A binder for this site on the ATP-binding protein of the Lol lipoprotein-releasing system from Fokinia had to accommodate two kinds of chemistry. Aliphatic and aromatic side chains offered surface to bury, but among them lay charged groups and loop backbone, which are costly to cover without supplying a polar partner. All structures and binding effects described here were computed, and none was measured.

The target sequence was: MILLKNLQKKIDDQKSILKNVSFSVPRGNITAIVGPSGSGKSTLLQIIGLLDTPTSGELLLDGIQCNAKNDSTVTIMRKKMIGFIYQFHYLLSGFTALENLLIPMKIKAEDADKDVALSILQKFDLAHKKNVVVDKLSGGEKQRVAVARGLVNSPKIIIADEPTGSLDRQNADRVFEVLLETARNDNATIIIATHDDNIARSCDQVFLLSDGYLTKA

The starting design, an 88-residue minibinder, was: MSEEEIKKMLQSQVDFFKFMLGIEYSEDMIEALLDILIKYNKKPDGEDAQKNLFNELKEVYEKNGVEQEDYLIIVAVMVEKFYEFKRQ

Folding the sequences together gives this model.
């Protein structure tokens, strides 16, 4: 599902964040990326998520070569295939929990099914707050909305950058369990950057990113 | 709405579309969007104002290379919510 060949990302002419990254994530696989802060995990995930471009190397998603020079193909794949979950929620301020799910559905899908959005909110115990403006939600509730948003379009690929890093242990474990269950039911492929050993142990593969190199942990 | 409230609303939407859709925003682009929203905050509401606001925002996205299939929905969301807040 995800294949990287000799991927490099440079900050400038002298400094590389990713030096030579090659690996694969099979379809339906749940893969963790671990490593110290500043090791390049977020940069790697943004490249795989088609939000950033590599300096060199190849990225294939579902056997399709993703090239920054082909913006139409990249836009379609990002819209149709990829769900994003970040440590910072990036919710639309002034919009309700439900609206925060419906807007990306309208942009990414031909049809925004309100019942699908409500079903996902219910899985995260937020259906009763569907009409609450997100500014009034707790930090934990905001993050649960953000996770639900990442799942709402049934993406083939889920990219999660510290998806529970803002939550306490009990909430983090519960949110991760719902995320995995929902993704496995859809046979989604997941790549997760995390420092949480419990999350990493629950994944099918674990890789260490250190000093710009990725190795199997 | 105050100019601070407009700025916060715009930044929230910019962050959302950048991180969810990969839309690239320059400082000049953000400032152009902000200036347009501030201008229309001072104008009377109405169907003509909404259409003009939509077209001015659309032109900023179009000038900055954003595809039509993306910016039409983005701009529609911006206009709709802008007037909802303005009426409060």
């Amino acid at each position: 599902m995800i294949l990287l060949k000799n991927l490099q990302k440079k900050i400038d002419d002298q400094k590389s964040i990713l030096k030579n990254v090659s690996f694969s994530v099979p379809r339906g696989n749940i893969t963790a990326i671990v490593g110290p802060s500043g090791s390049g995990k977020s940069t790697l995930l943004q490249i795989i998520g088609l939000l950033d471009t590599p300096t060199s190397g190849e990225l294939l998603l579902d056997g399709i070569q993703c090239n920054a020079k082909n913006d139409s193909t990249v836009t379609i794949m990002r819209k149709k295939m990829i769900g994003f979950i970040y440590q910072f929620h990036y919710l639309l301020s002034g919009f309700t929990a439900l609206e925060n799910l419906l807007i990306p559905m309208k942009i990414k899908a031909e049809d925004a099914d309100k019942d699908v959005a409500l079903s996902i909110l219910q899985k995260f115990d937020l259906a009763h707050k569907k009409n609450v403006v997100v500014d009034k939600l707790s930090g934990g509730e905001k993050q649960r909305v953000a996770v639900a948003r990442g799942l709402v379009n049934s993406p083939k690929i889920i990219i999660a950058d510290e998806p529970t890093g803002s939550l306490d242990r009990q909430n983090a474990d519960r949110v991760f369990e719902v995320l995995l269950e929902t993704a496995r039911n859809d046979n989604a492929t997941i790549i997760i950057a995390t420092h949480d050993d419990n999350i990493a142990r629950s994944c099918d593969q674990v890789f260490l990113l250190s000093d710009g190199y990725l190795t199997k942990a | 709405m105050s100019e601070e409230e407009i700025k916060k609303m715009l930044q929230s939407q910019v962050d959302f579309f950048k991180f969810m859709l990969g839309i690239e925003y320059s400082e000049d682009m953000i400032e152009a969007l902000l200036d347009i929203l501030i201008k229309y905050n001072k104008k009377p509401d109405g169907e003509d104002a909404q259409k003009n606001l939509f077209n001015e925002l659309k032109e900023v996205y179009e000038k900055n290379g954003v595809e039509q299939e993306d910016y039409l929905i983005i701009v529609a969301v911006m206009v709709e919510k802008f007037y909802e807040f303005k009426r409060q």

The binder approached with its first and fourth helices. The first lay against the target's Phe84, Tyr86 and Arg149 and the loop from Tyr90 to Ser93. The fourth met Gly94 and Phe95, sharing Ile103 and Ile107 with the first, and formed salt bridges to Lys79 and Glu99. Each mutant was made from, and compared with, the best design so far, termed the incumbent.

The first mutant, Phe16Ile, came out far behind in the prediction. In the first helix, the binder's Phe16 had rested against the target's Leu92, Ile103, Pro104 and Arg149, whereas the mutant could not be placed reliably. Isoleucine is also hydrophobic, but its shorter, β-branched side chain probably could not fill the space of a flat ring.

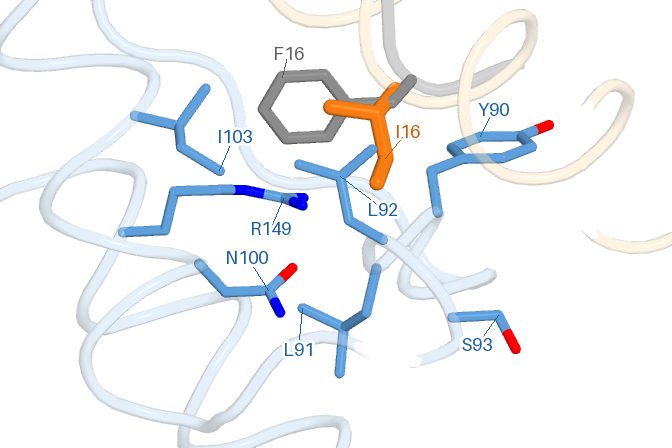
Phe16Ile laid onto the earlier design's pose near the target's Leu92, Ile103 and Arg149, with the old side chain gray, the new one orange and target residues blue. Only one of the repeated predictions is pictured each time, with dashes for its possible hydrogen bonds; the discussion ignores those that don't recur across predictions.

Leu21Phe performed about as well as the incumbent in silico. The binder retained its backbone hydrogen bond to the target's Arg78 and its contact with Ile107, while the ring also reached Pro104. The position evidently had room for a larger hydrophobic group, but the added contact brought no advantage, and leucine stayed.

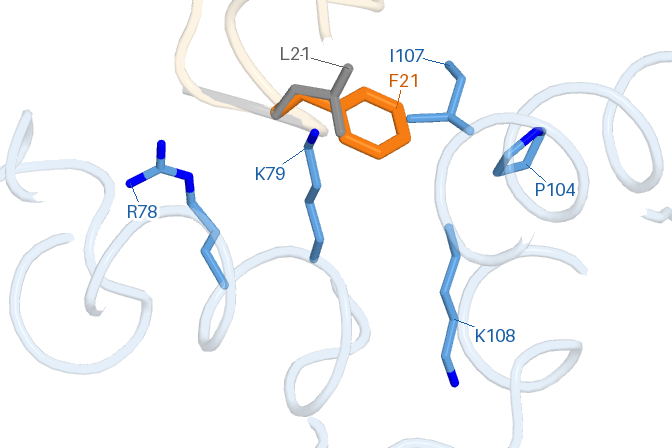
Leu21Phe beside the target's Arg78, Pro104 and Ile107.

Ser12Val with Phe19Tyr underperformed in silico. The binder's Ser12 had hydrogen-bonded to the target backbone at Leu91 and Ser93, and its Phe19 had lain against Tyr86 and Tyr90, with a backbone hydrogen bond to the former. No dependable arrangement emerged for the mutant. Removing a hydroxyl at one position or adding one at the other could each have been responsible.

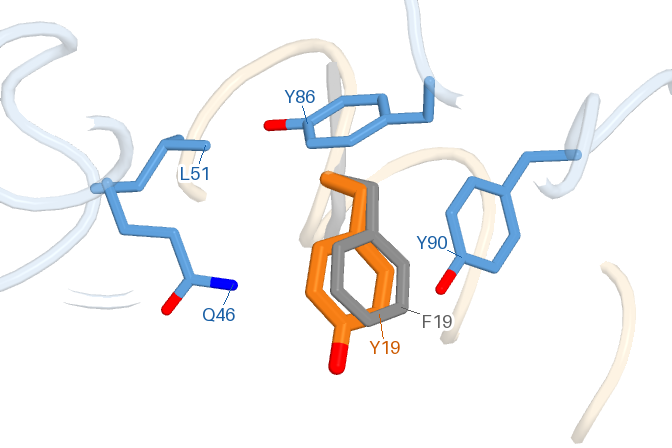
Phe19Tyr among the target's Gln46, Leu51, Tyr86 and Tyr90.

With Ser12Asn, the prediction was essentially unchanged. Asparagine made the same hydrogen bonds to the target's Leu91 and Ser93 backbone, suggesting that a compact amide could stand in for the hydroxyl. Elsewhere the binder gained some packing, but lost its links to the target's Arg78 and Glu99. Serine was retained.

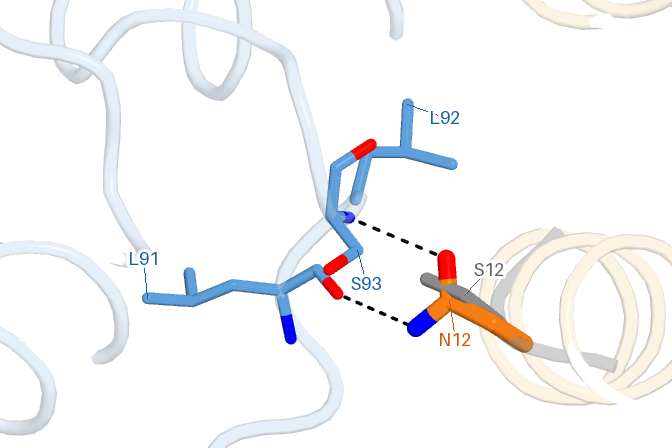
Ser12Asn next to the target's Leu91, Leu92 and Ser93.

Val77Ala came out far ahead in the prediction and became the incumbent. Valine in the binder's fourth helix had touched the target's Phe95 and Ile103, and alanine touched only Phe95. The binder's Met20 gained contact with the target's Tyr86, while its Ser12 lost the bond to Leu91. These contacts hardly accounted for so large a gain. Alanine may have relieved crowding, or its greater helix propensity may have steadied the binder.

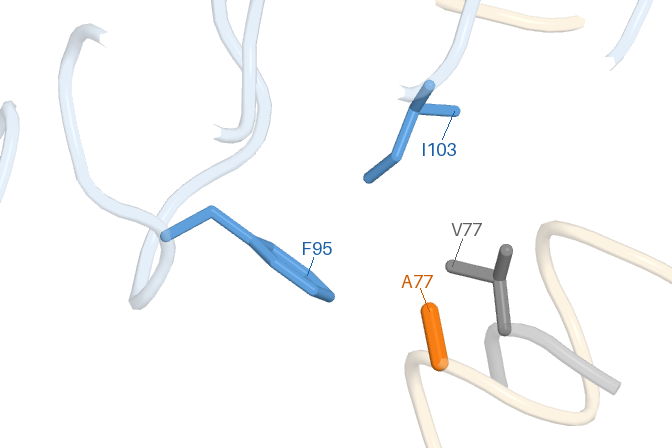
Val77Ala facing the target's Phe95 and Ile103.

The combination of Asp15Glu, Leu21Phe and Lys81Ala underperformed heavily in silico, and its position on the target was uncertain. The binder's Asp15 had lain against the target's Tyr90, and its Leu21 against Ile107. Its Lys81 had run along Gly94 and Phe95 and paired with Glu99, a role beyond the reach of alanine. Since Leu21Phe had been neutral earlier, suspicion fell on the other two changes, though neither was isolated.

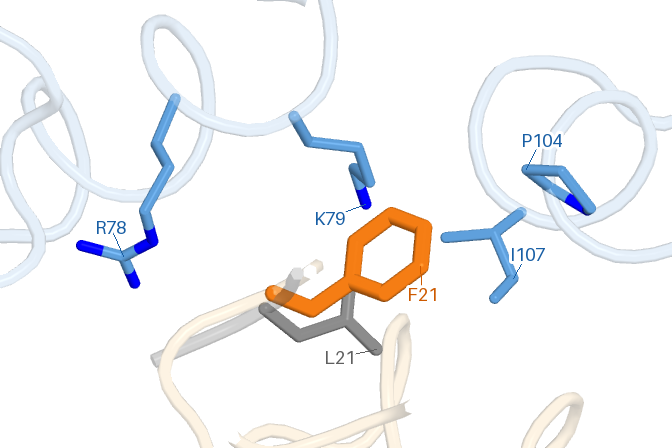
Leu21Phe near the target's Arg78, Lys79, Pro104 and Ile107.

Ser12Tyr together with Asp70Tyr fell well behind in the prediction. The binder's Tyr12 made no persistent contact, giving up serine's hydrogen bond to the target's Ser93, perhaps because the ring was too large to sit against the loop. Its Tyr70 touched the target's Lys79 and Ile107, but could not reproduce aspartate's salt bridge with that lysine. The bridge from the binder's Lys8 to the target's Asp135 also disappeared. Added aromatic surface apparently did not repay the polar losses.

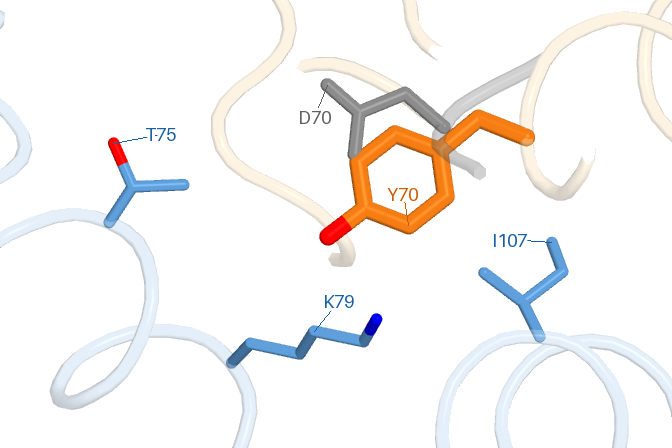
Asp70Tyr alongside the target's Thr75, Lys79 and Ile107.

Phe16Arg with Asp70Asn underperformed by a wide margin in silico, yielding no trustworthy complex. The binder's Phe16 had by then been resting on the target's Leu92 and Ile107, so arginine would have brought a positive charge to a hydrophobic patch near the target's own Arg149. Asparagine meanwhile removed the charge that paired with the target's Lys79. Either change could have been damaging.

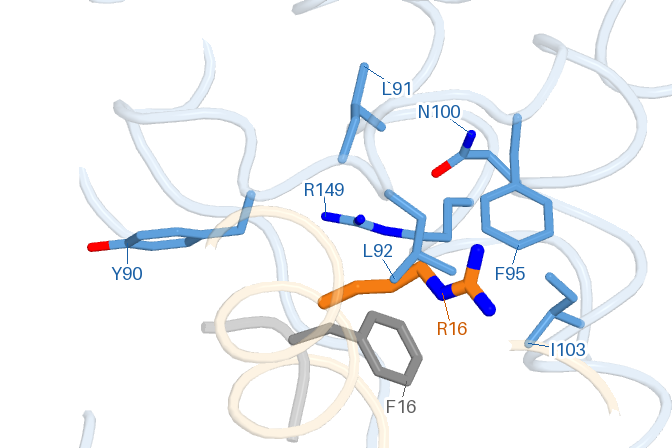
Phe16Arg laid onto the earlier design's pose near the target's Leu92, Ile103 and Arg149.

Phe19Glu alone left the design far behind in the prediction. The binder's ring had been lodged against the target's Tyr86 and Tyr90, and with glutamate no convincing binding geometry was found. A likely cause was the cost of stripping water from a carboxylate in aromatic surroundings.

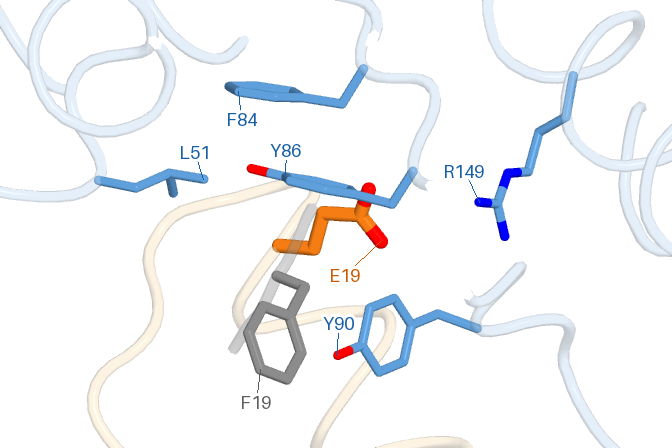
Phe19Glu among the target's Phe84, Tyr86, Tyr90 and Arg149.

A mutant carrying Met9Leu, Phe19Trp and Ile74Thr greatly underperformed in silico and could not be positioned with confidence. The binder's Met9 had only grazed the target's Ser93, whereas its Ile74 had covered Ile103 and Ile107. Threonine would have offered those residues less hydrophobic surface, and tryptophan might have crowded the target's Tyr86 and Tyr90. The three contributions could not be separated.

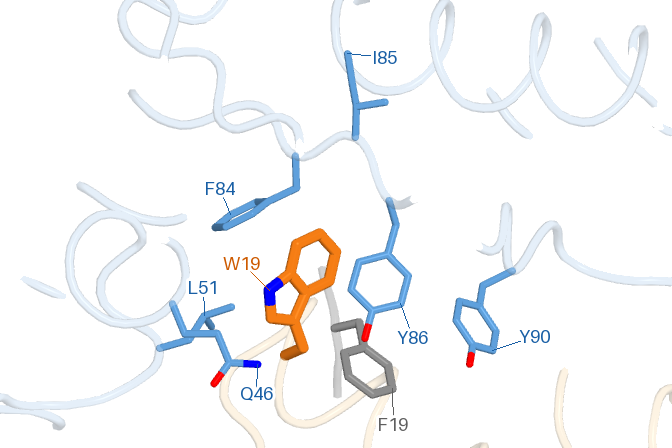
Phe19Trp beside the target's Leu51, Phe84, Tyr86 and Tyr90.

Phe16Tyr, Met20His and Met78Arg together outperformed the incumbent by a wide margin in silico, and all three were carried forward. The binder's Tyr16 preserved the ring against the target's Leu92 and also met Arg149. Its His20 kept methionine's packing with Phe84 and Tyr86 while adding a hydrogen bond to Arg149. In the fourth helix, where Met78 had scarcely reached the target's Phe95, arginine lay against that ring and hydrogen-bonded to the Ser93 backbone. The binder's Glu69 lost its salt bridge to the target's Lys79. The gain plausibly came from satisfying polar groups while keeping the packing, although no single change could be credited.

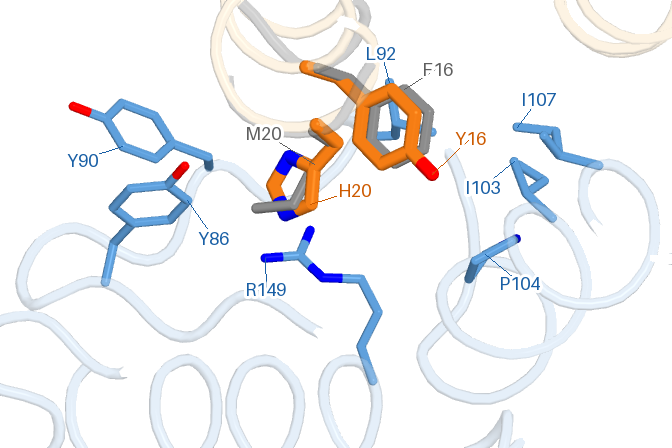
Met20His and Phe16Tyr near the target's Tyr86, Leu92, Ile107 and Arg149.

Met9Phe came out far behind in the prediction. Like methionine, the ring only brushed the target's Ser93, and the one new contact lay between the binder's Arg78 and the target's Leu92. The contacts left the loss unexplained.

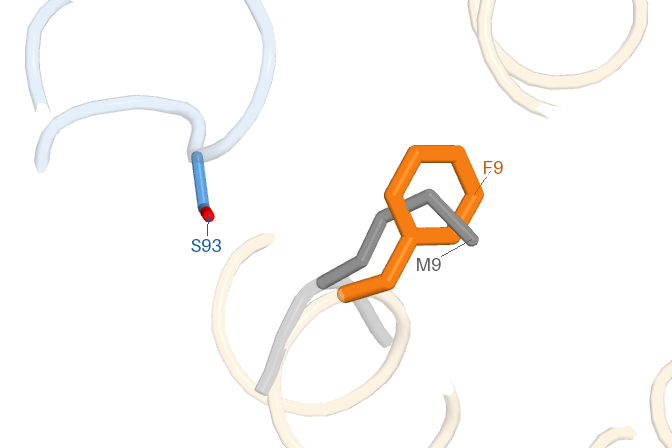
Met9Phe near the target's Ser93.

Glu69Leu finished level with the incumbent in silico and was not adopted. Neither side chain at this fourth-helix position made lasting contact with the target, which probably explained why exchanging a charge for a hydrocarbon mattered so little.

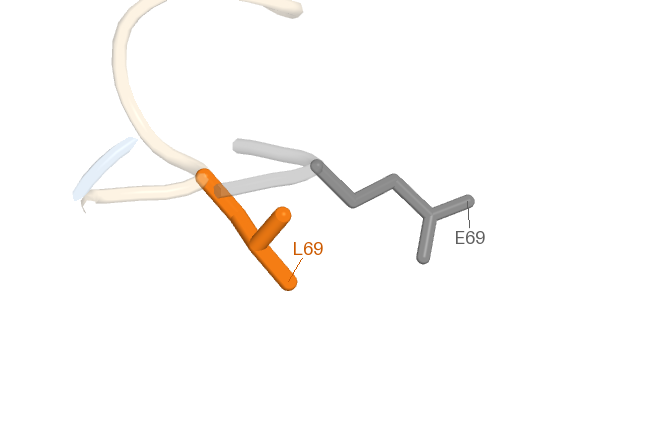
Glu69Leu, with no target residue close enough to be drawn.

Gln13Asp paired with Ile73Val came out ahead in the prediction and became the incumbent. The binder's Asp13 largely withdrew from the target's Leu92, which glutamine had touched. Its Val73, although smaller than isoleucine, met Ile107 as well as Lys106. The binder's Met9 settled against the target's Ser93 and its Lys81 against Gly94, while its Ile74 left Ile103. Shorter side chains may have let the helices seat differently, but the benefit belonged to the pair.

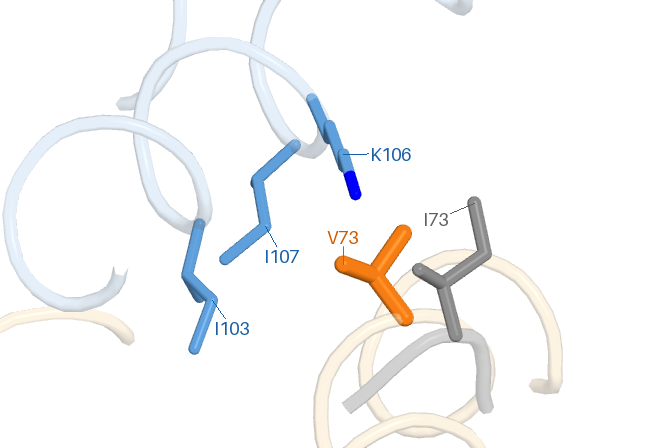
Ile73Val facing the target's Ile103, Lys106 and Ile107.

Met9Gln with Phe19Ala made little difference in the prediction, so the incumbent stood. The binder's Gln9 maintained contact with the target's Ser93, and its Ala19 still touched Tyr86 and Tyr90 and kept the backbone hydrogen bond. The binder's Tyr16 and His20 lost contact with Ile107 and Tyr86 respectively, and its Glu5 approached the like-charged Asp135 of the target. The ring at position 19 therefore seemed dispensable in this background. Earlier losses there may have reflected added charge or bulk, or accompanying changes.

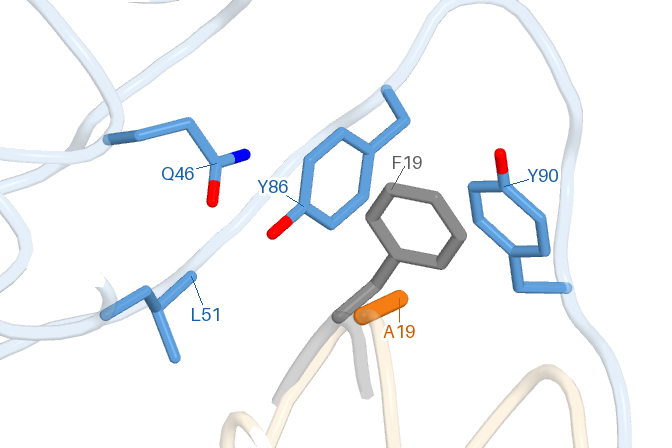
Phe19Ala near the target's Tyr86 and Tyr90.

The best design overall carried Gln13Asp, Phe16Tyr, Met20His, Ile73Val, Val77Ala and Met78Arg. It came out far ahead of the start in the prediction, with a confidently modelled interface.

Its sequence was: MSEEEIKKMLQSDVDYFKFHLGIEYSEDMIEALLDILIKYNKKPDGEDAQKNLFNELKEVYEKNGVEQEDYLVIVAARVEKFYEFKRQ

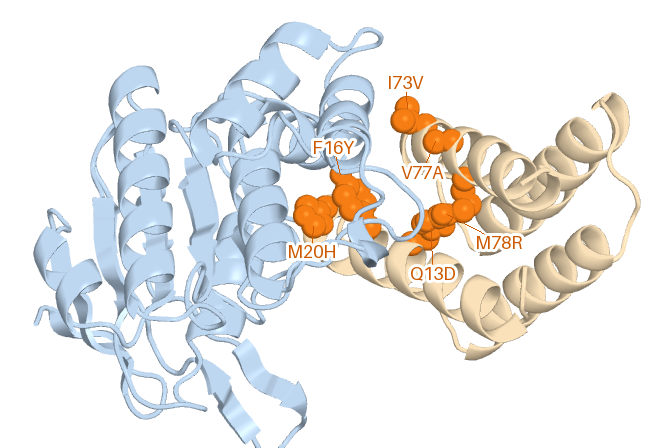
The whole final complex, with the target pale blue, the binder pale orange and side chains differing from the start as orange spheres.

Taken together, the predictions favored an aromatic ring at binder position 16, against the target's Leu92, and a small residue at 77, against Phe95. Serine or asparagine at 12 served the target's loop backbone, and phenylalanine, or in one combination alanine, suited position 19 beside Tyr86 and Tyr90. The binder's His20 and Arg78, favored as a group with Tyr16, combined packing with hydrogen bonds to the target's Arg149 and Ser93. Aliphatic residues at 73 and 74 covered the target's Ile107, and the preferred designs retained binder Lys8, Asp70 and Lys81 opposite Asp135, Lys79 and Glu99. The clearest changes to avoid were isoleucine at 16, glutamate at 19 and phenylalanine at 9. With less certainty, because they were tested in combination, the predictions also disfavored arginine at 16, valine or tyrosine at 12, larger rings at 19, and removal of the charges at 70 and 81.